The site on this prophage protein from Flavobacteriaceae posed a mixed chemical problem. Its helical surface set hydrophobic side chains among lysines and arginines, beside strands and a loop offering polar side chains and backbone groups. A binder had to cover the greasy parts while compensating any polar groups it took out of water.

Target sequence: MKIENPTSFSFAMLRCKLFGHYFKVSKDVTDHLHEYKCEHCGLEMTDTANGFWARLTPKFKETNEFIAKIHQRRKRRLLNKVS

Starting minibinder, 76 residues: SRRRALIAELARKLAKKSPKEIAEILNRISYYDDDKELFEVLAKSAAGDAELIEKFLAFLLSDYSDDEIAAFVRAQ

The two are predicted to dock like this:
Amino acid sequence: MKIENPTSFSFAMLRCKLFGHYFKVSKDVTDHLHEYKCEHCGLEMTDTANGFWARLTPKFKETNEFIAKIHQRRKRRLLNKVS
Amino acid sequence: SRRRALIAELARKLAKKSPKEIAEILNRISYYDDDKELFEVLAKSAAGDAELIEKFLAFLLSDYSDDEIAAFVRAQ
Repeated sequence: MKIENPTSFSFAMLRCKLFGHYFKVSKDVTDHLHEYKCEHCGLEMTDTANGFWARLTPKFKETNEFIAKIHQRRKRRLLNKVS
Repeated sequence: SRRRALIAELARKLAKKSPKEIAEILNRISYYDDDKELFEVLAKSAAGDAELIEKFLAFLLSDYSDDEIAAFVRAQ
């Protein structure tokens, strides 16, 4: 990976490059799709269609927001039908 | 895999369609009419963007078989 602007990256980013990231789930989009954030440097990742993680770009963040909204509406409909 | 390739192909076909056409197809796939407004917003944002459409289709088509997905591809 190319370092585009090394003088601007945080001390935490350098630490993560040396010792690895520490990811925690930051958002449950669905039961199977999440967003993740490194607790040290703040790097954000998300699940992709092919089963790998990718950076949580603004494009993927917008898609996750739509998926989350539809997921919640579907859950509400399913609960209402059962009850 | 075949499933991933089918979803990618469907996404490429949808990316070439108008936002209105995209929204109509996504709403039909979703089965629930009360998602229509969200699909219209998504379709305007995603028109021309096969990668974004592909991720969304993977979510919407999770309950469909590979043969059902192939039928959707052929219909488009």

All structures and changes in binding were computed, and none was checked by experiment. Each mutant carried one substitution in the template, meaning the best design up to that point.

## Mutant 1: position 35

The first substitution was D to Q at position 35, a loop residue that touched target I70 and formed a salt bridge with R77. It was predicted to impair binding. No reliable pose emerged, but losing a negative charge beside the target's arginines was a plausible cause.

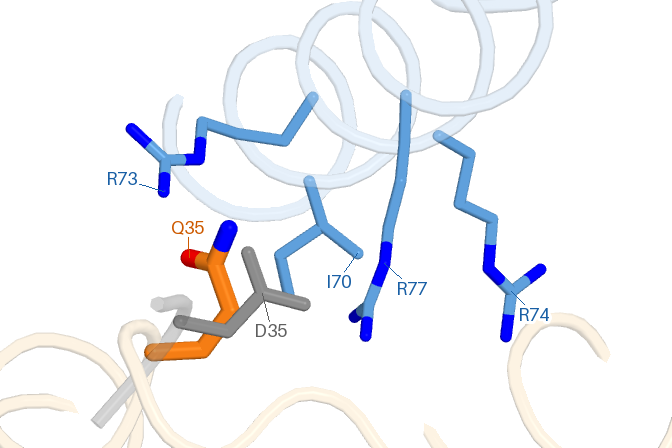
D to Q at position 35 near target I70, R73, R74 and R77, with the old side chain gray, the new one orange and target residues blue. Dashes in these pictures mark polar contacts in a single prediction; the text follows the consensus of the predictions, so the two can differ.

## Mutant 2: position 59

F to A at position 59 removed a ring on the binder's fourth helix that lay against target T30, I67, I70 and H71. The mutant was predicted to bind worse and could not be placed with confidence. A methyl group probably left much of that patch uncovered.

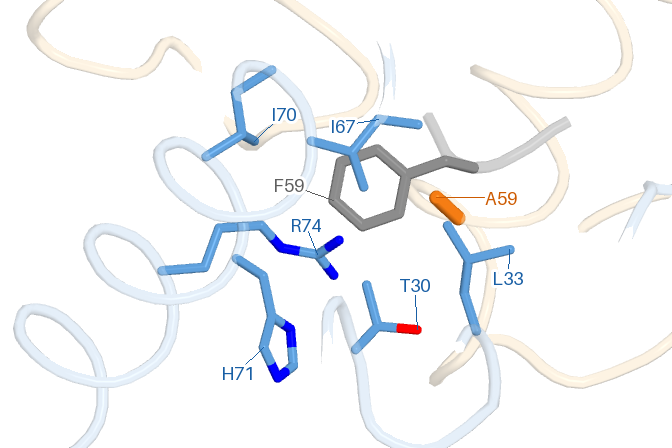
F to A at position 59, with target T30, I67, I70 and H71.

## Mutant 3: position 59

F to V at position 59 replaced the same ring with a small branched side chain. Predicted binding was again worse, and the pose uncertain. Hydrophobic character apparently did not suffice without the reach of phenylalanine.

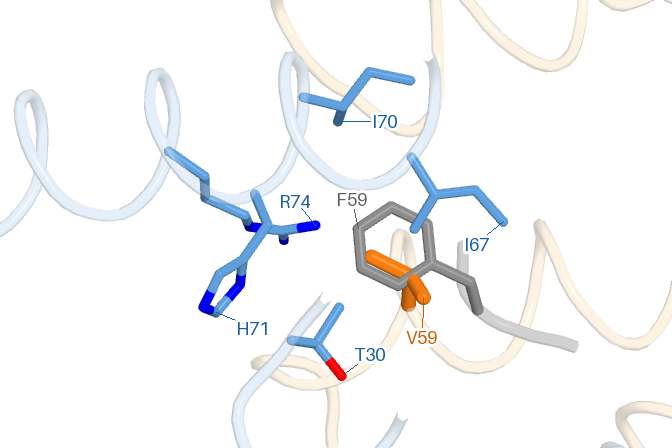
F to V at position 59, with target T30, I67, I70 and H71.

## Mutant 4: position 56

A helical turn away, F to M at position 56 changed a residue resting on target T63, F66, I67 and I70. This was predicted to impair binding. The model gave no dependable contacts, though flexible methionine may have filled the space less well than a rigid ring.

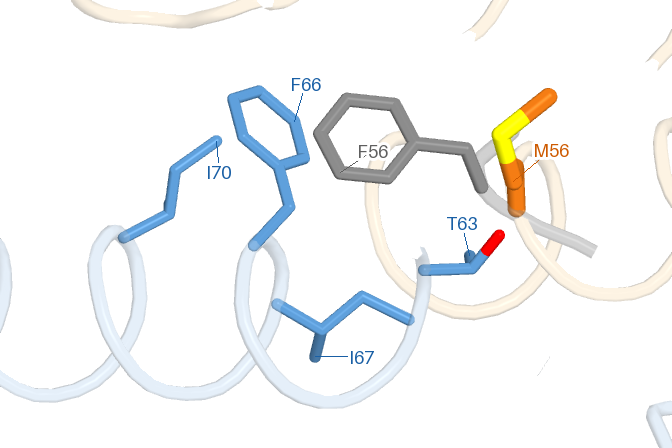
F to M at position 56, facing target T63, F66, I67 and I70.

## Mutant 5: position 55

K to Q at position 55 removed a charge from the fourth helix. The lysine had touched target L33, F60 and T63 and hydrogen-bonded to N64 and the D47 backbone. The substitution was predicted to improve binding greatly, and this mutant became the template.

Glutamine kept those contacts and added a hydrogen bond to the target's A49 backbone, while binder L42 gained contact with target T63. A neutral amide can both donate and accept hydrogen bonds, and it probably cost less than a charged amine to take out of water among these partly hydrophobic neighbors.

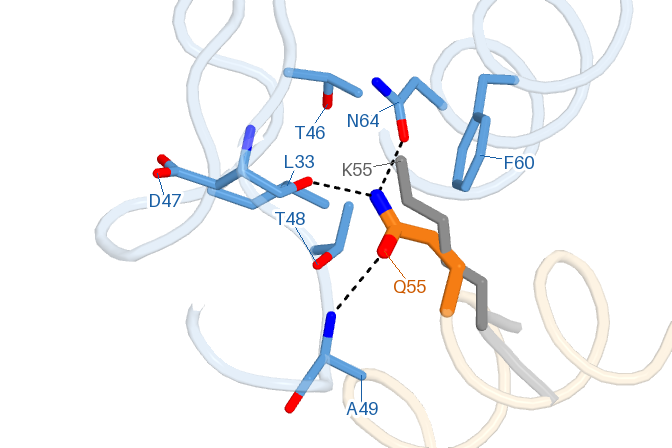
K to Q at position 55, among target L33, D47, A49, F60 and N64.

## Mutant 6: position 55

Q to H at position 55 replaced the amide that bonded to target N64 and the D47 and A49 backbone. Predicted binding was about the same, and the template kept glutamine. Histidine retained the N64 bond and the packing against L33, F60 and T63, but lost the backbone bonds. Being polar and largely uncharged therefore seemed to matter more than those particular bonds.

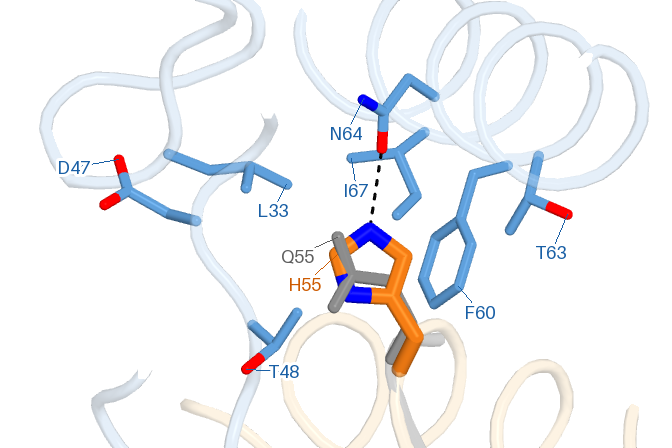
Q to H at position 55, among target L33, F60, T63 and N64.

## Mutant 7: position 55

With Q to I at position 55, a branched hydrocarbon took the place of the same hydrogen-bonding amide. The mutant was predicted to bind far worse, with no trustworthy pose. Isoleucine presumably left the target's N64 and nearby backbone without a polar partner, and its shape may also have fitted poorly.

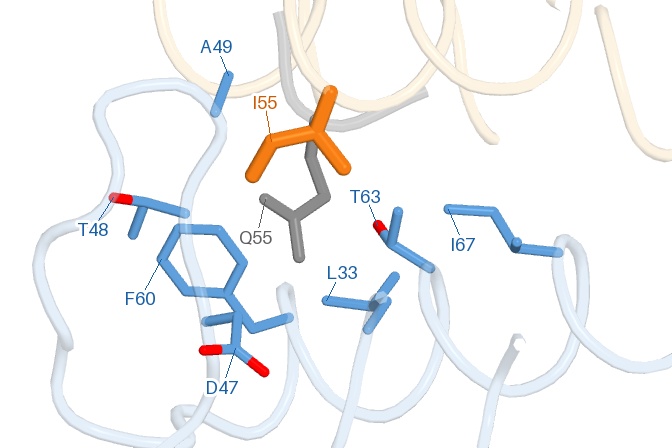
Q to I at position 55, near target L33, D47, A49 and F60.

## Mutant 8: position 59

F to V at position 59 was repeated in the template carrying Q55, again taking the ring off target T30, I67, I70 and H71. It was predicted to impair binding severely. Of those residues, valine reached only I67. New hydrogen bonds from the backbone of binder V59 and L60 to target R74 evidently did not repay the lost packing.

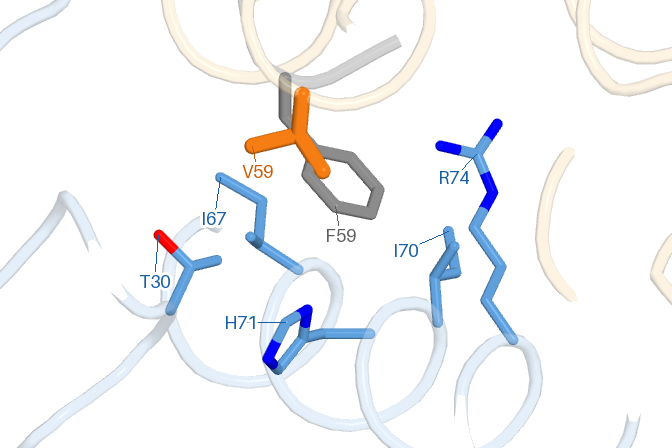
F to V at position 59, beside target I67, I70, H71 and R74.

## Mutant 9: position 42

On the binder's third helix, L to F at position 42 enlarged a side chain touching target T63 and F66. The mutant was predicted to bind better and became the template, now carrying both F42 and Q55.

Phenylalanine had the same partners but probably covered them more fully, with a ring suited to aromatic F66. Elsewhere, the binder's D33 backbone gained a hydrogen bond to target R77, and binder D35 met target R73. Binder Y32 and Q55 lost contact with target R74 and L33, respectively.

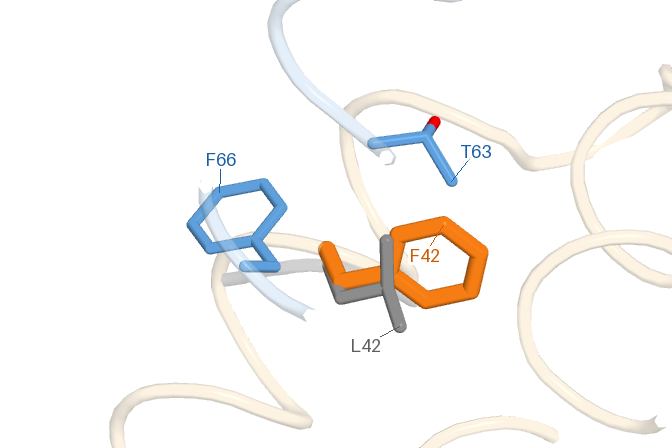
L to F at position 42, against target T63 and F66.

## Mutant 10: position 42

F to P at position 42 withdrew that ring from target T63 and F66. Worse binding was predicted. Proline touched only F66, and the binder's loop lost contacts with target R73 and R77. Its smaller surface and its tendency to disturb helices could both have contributed.

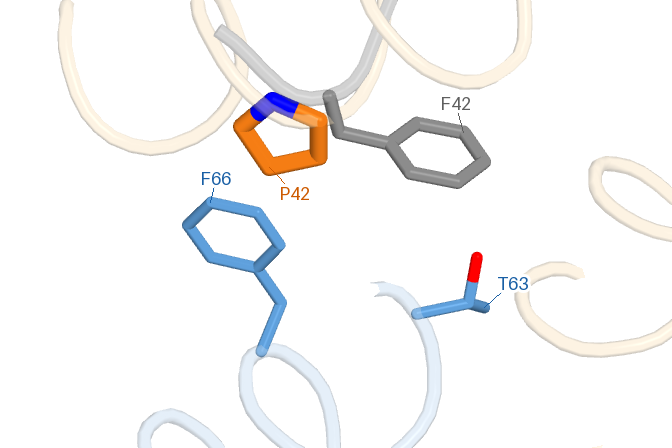
F to P at position 42, against target T63 and F66.

## Mutant 11: position 4

R to A at position 4 shortened a first-helix residue that touched target N50 and hydrogen-bonded to the A49 backbone. Predicted binding hardly moved, and R4 stayed. Alanine made no lasting contact, while the salt bridge to target R77 passed from binder D33 to D34. The contacts of R4 appeared dispensable.

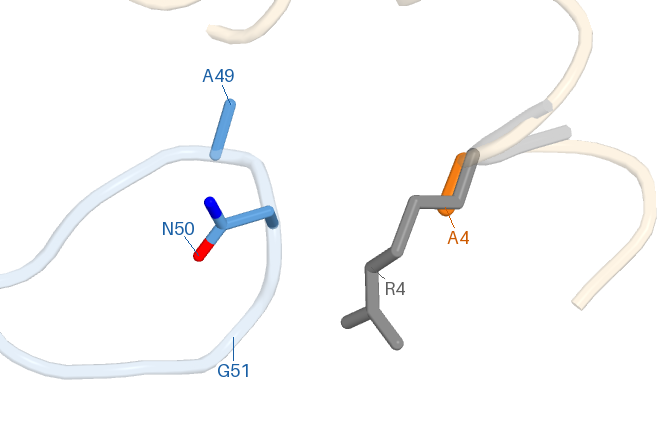
R to A at position 4, near target A49, N50 and G51.

## Mutant 12: position 54

E to Q at position 54 neutralized a fourth-helix residue lying against target A49. The mutant was predicted to bind about equally well and was not adopted. Glutamine kept the contact, suggesting that it did not depend on charge.

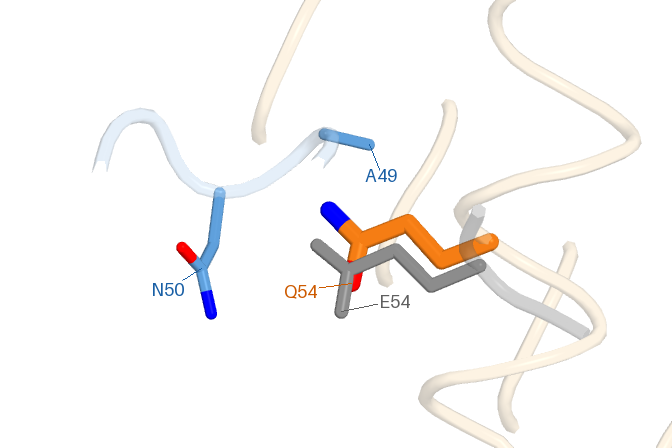
E to Q at position 54, near target A49 and N50.

## Mutant 13: position 51

E to T at position 51 shortened a fourth-helix side chain leaning on target F60. This left predicted binding essentially unchanged, and the template stood. Threonine still reached F60, so neither the length nor the charge of glutamate seemed necessary.

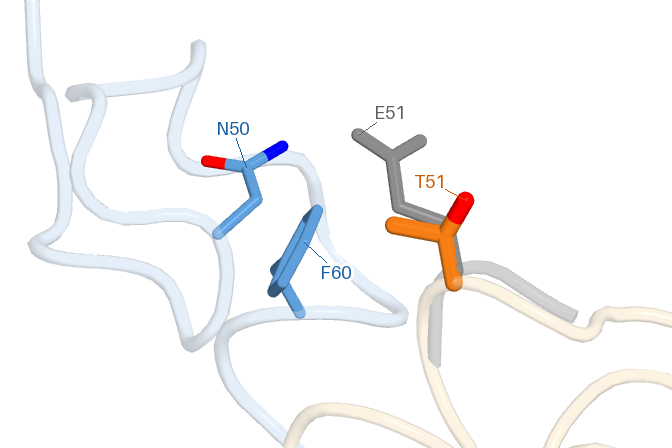
E to T at position 51, with target N50 and F60.

## Mutant 14: position 42

F to D at position 42 exchanged the ring on target T63 and F66 for a short acid. The substitution was predicted to impair binding. Like proline, aspartate kept F66 but lost T63, and its charge was probably ill suited to an aromatic surface.

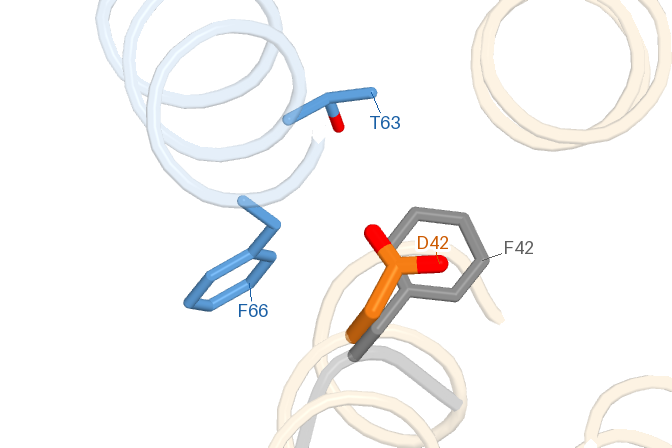
F to D at position 42, against target T63 and F66.

## Mutant 15: position 51

E to G at position 51 removed the side chain on target F60 altogether. No appreciable change in binding was predicted, and glutamate stayed. Glycine only grazed F60, and binder D34 again took over the salt bridge to target R77. Packing from position 51 appeared to contribute little.

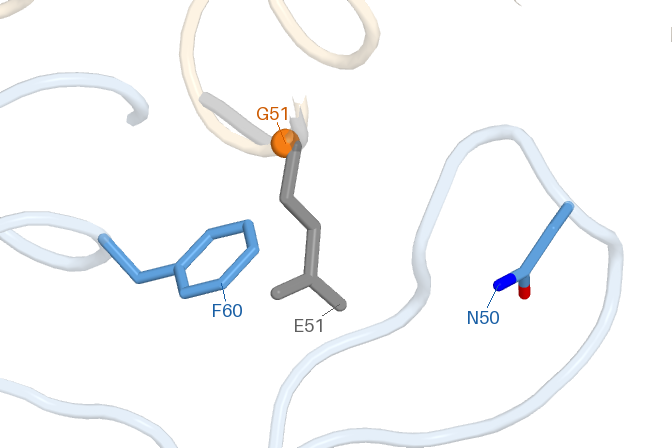
E to G at position 51, with target N50 and F60.

## Mutant 16: position 33

D to E at position 33 lengthened a loop residue that touched target I70, formed salt bridges with R74 and R77, and bonded to R77 through its backbone. The mutant was predicted to bind much like the template and was set aside. Glutamate held no steady contact, but binder D34 paired with target R77, and binder Y32 settled against target R74 and R77. Neighbors in the loop seemed able to compensate.

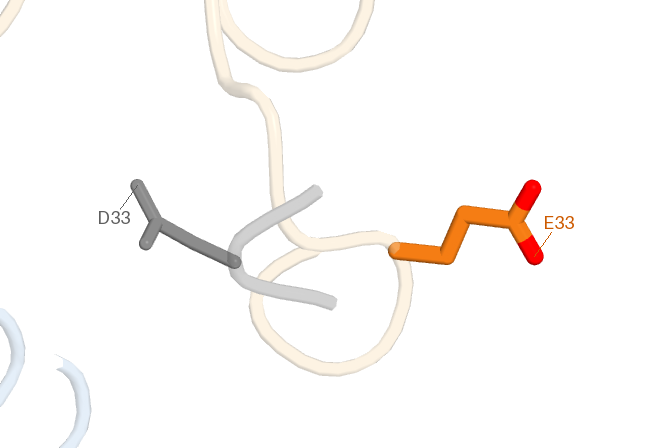
D to E at position 33, with the old binder laid onto the new pose and no target residue near enough to draw.

## Mutant 17: position 39

F to W at position 39 enlarged a third-helix ring in contact with target I70. Predicted binding remained similar, so phenylalanine was retained. Tryptophan also touched only I70, and its extra surface apparently found nothing useful to cover.

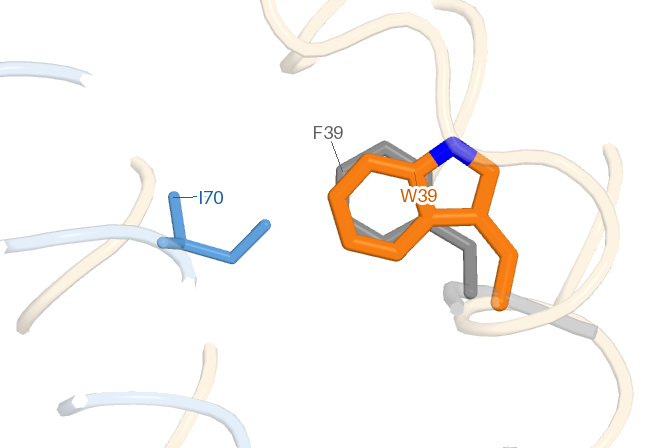
F to W at position 39, beside target I70.

## Mutant 18: position 55

Q to R at position 55 replaced the amide that touched target F60 and T63 and bonded to D47, A49 and N64. This was predicted to impair binding greatly.

Arginine hydrogen-bonded to target T46, N64 and the D47 backbone and lay against L33, F60 and T63. However, target A49 lost its contacts with binder positions 4, 54 and 55. As with lysine, the cost of accommodating a long, charged side chain probably outweighed the bonds it made.

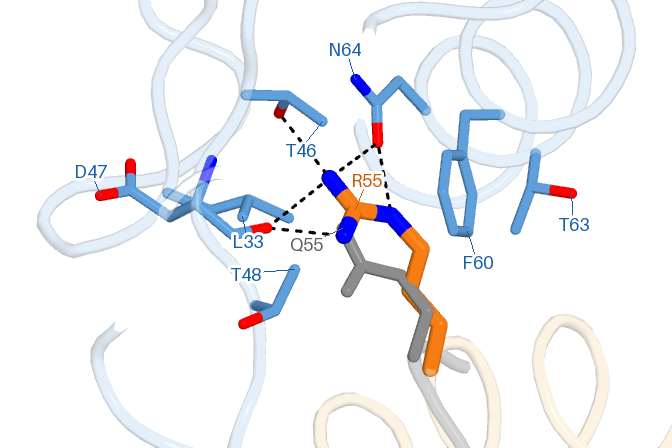
Q to R at position 55, among target L33, T46, D47, F60 and N64.

## Mutant 19: position 51

E to Q at position 51 turned the acid beside target F60 into an amide. Binding was predicted to stay about level, and the template was kept. Glutamine preserved the F60 contact, consistent with a tolerant position. Binder D33 lost its links to target R74 and R77 at no evident cost, while binder Y32 gained contact with R77.

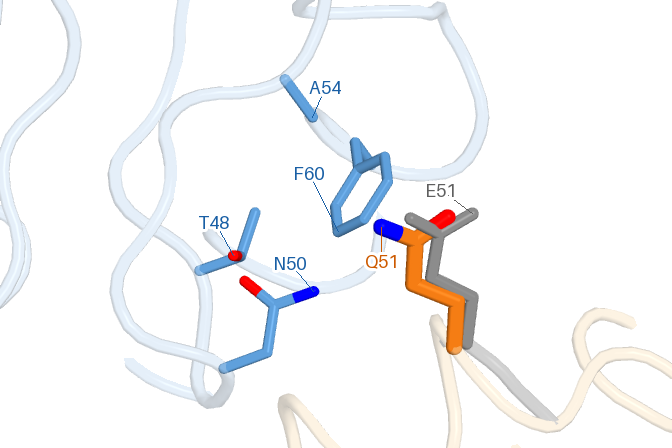
E to Q at position 51, with target T48, N50, A54 and F60.

## The resulting design

The best design was mutant 9, which combined K to Q at position 55 with L to F at position 42. It had a confidently modelled interface and was predicted to bind far better than the starting design.

Final sequence: SRRRALIAELARKLAKKSPKEIAEILNRISYYDDDKELFEVFAKSAAGDAELIEQFLAFLLSDYSDDEIAAFVRAQ

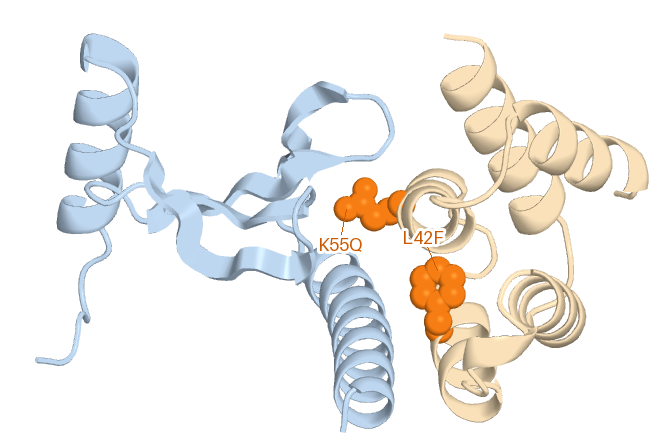
The whole final complex, with the target pale blue, the binder pale orange and the side chains that differ from the start as orange spheres.

## What the predictions favored

The predictions favored large hydrophobic side chains along the target's helix: binder F42 on target T63 and F66, binder F56 on target F66, I67 and I70, and binder F59 on the patch around target T30, I67, I70 and H71. At binder position 55 they favored a neutral polar residue, glutamine or histidine, able to hydrogen-bond to target N64. Near the target's arginines, aspartate was preferred to glutamine at binder position 35, although that comparison was made only in the starting design.

Binder positions 4, 33, 39, 51 and 54 tolerated the substitutions tried, without predicted gain. The choices to avoid were lysine, arginine or isoleucine at 55, small side chains at 59, methionine at 56, and proline or aspartate at 42.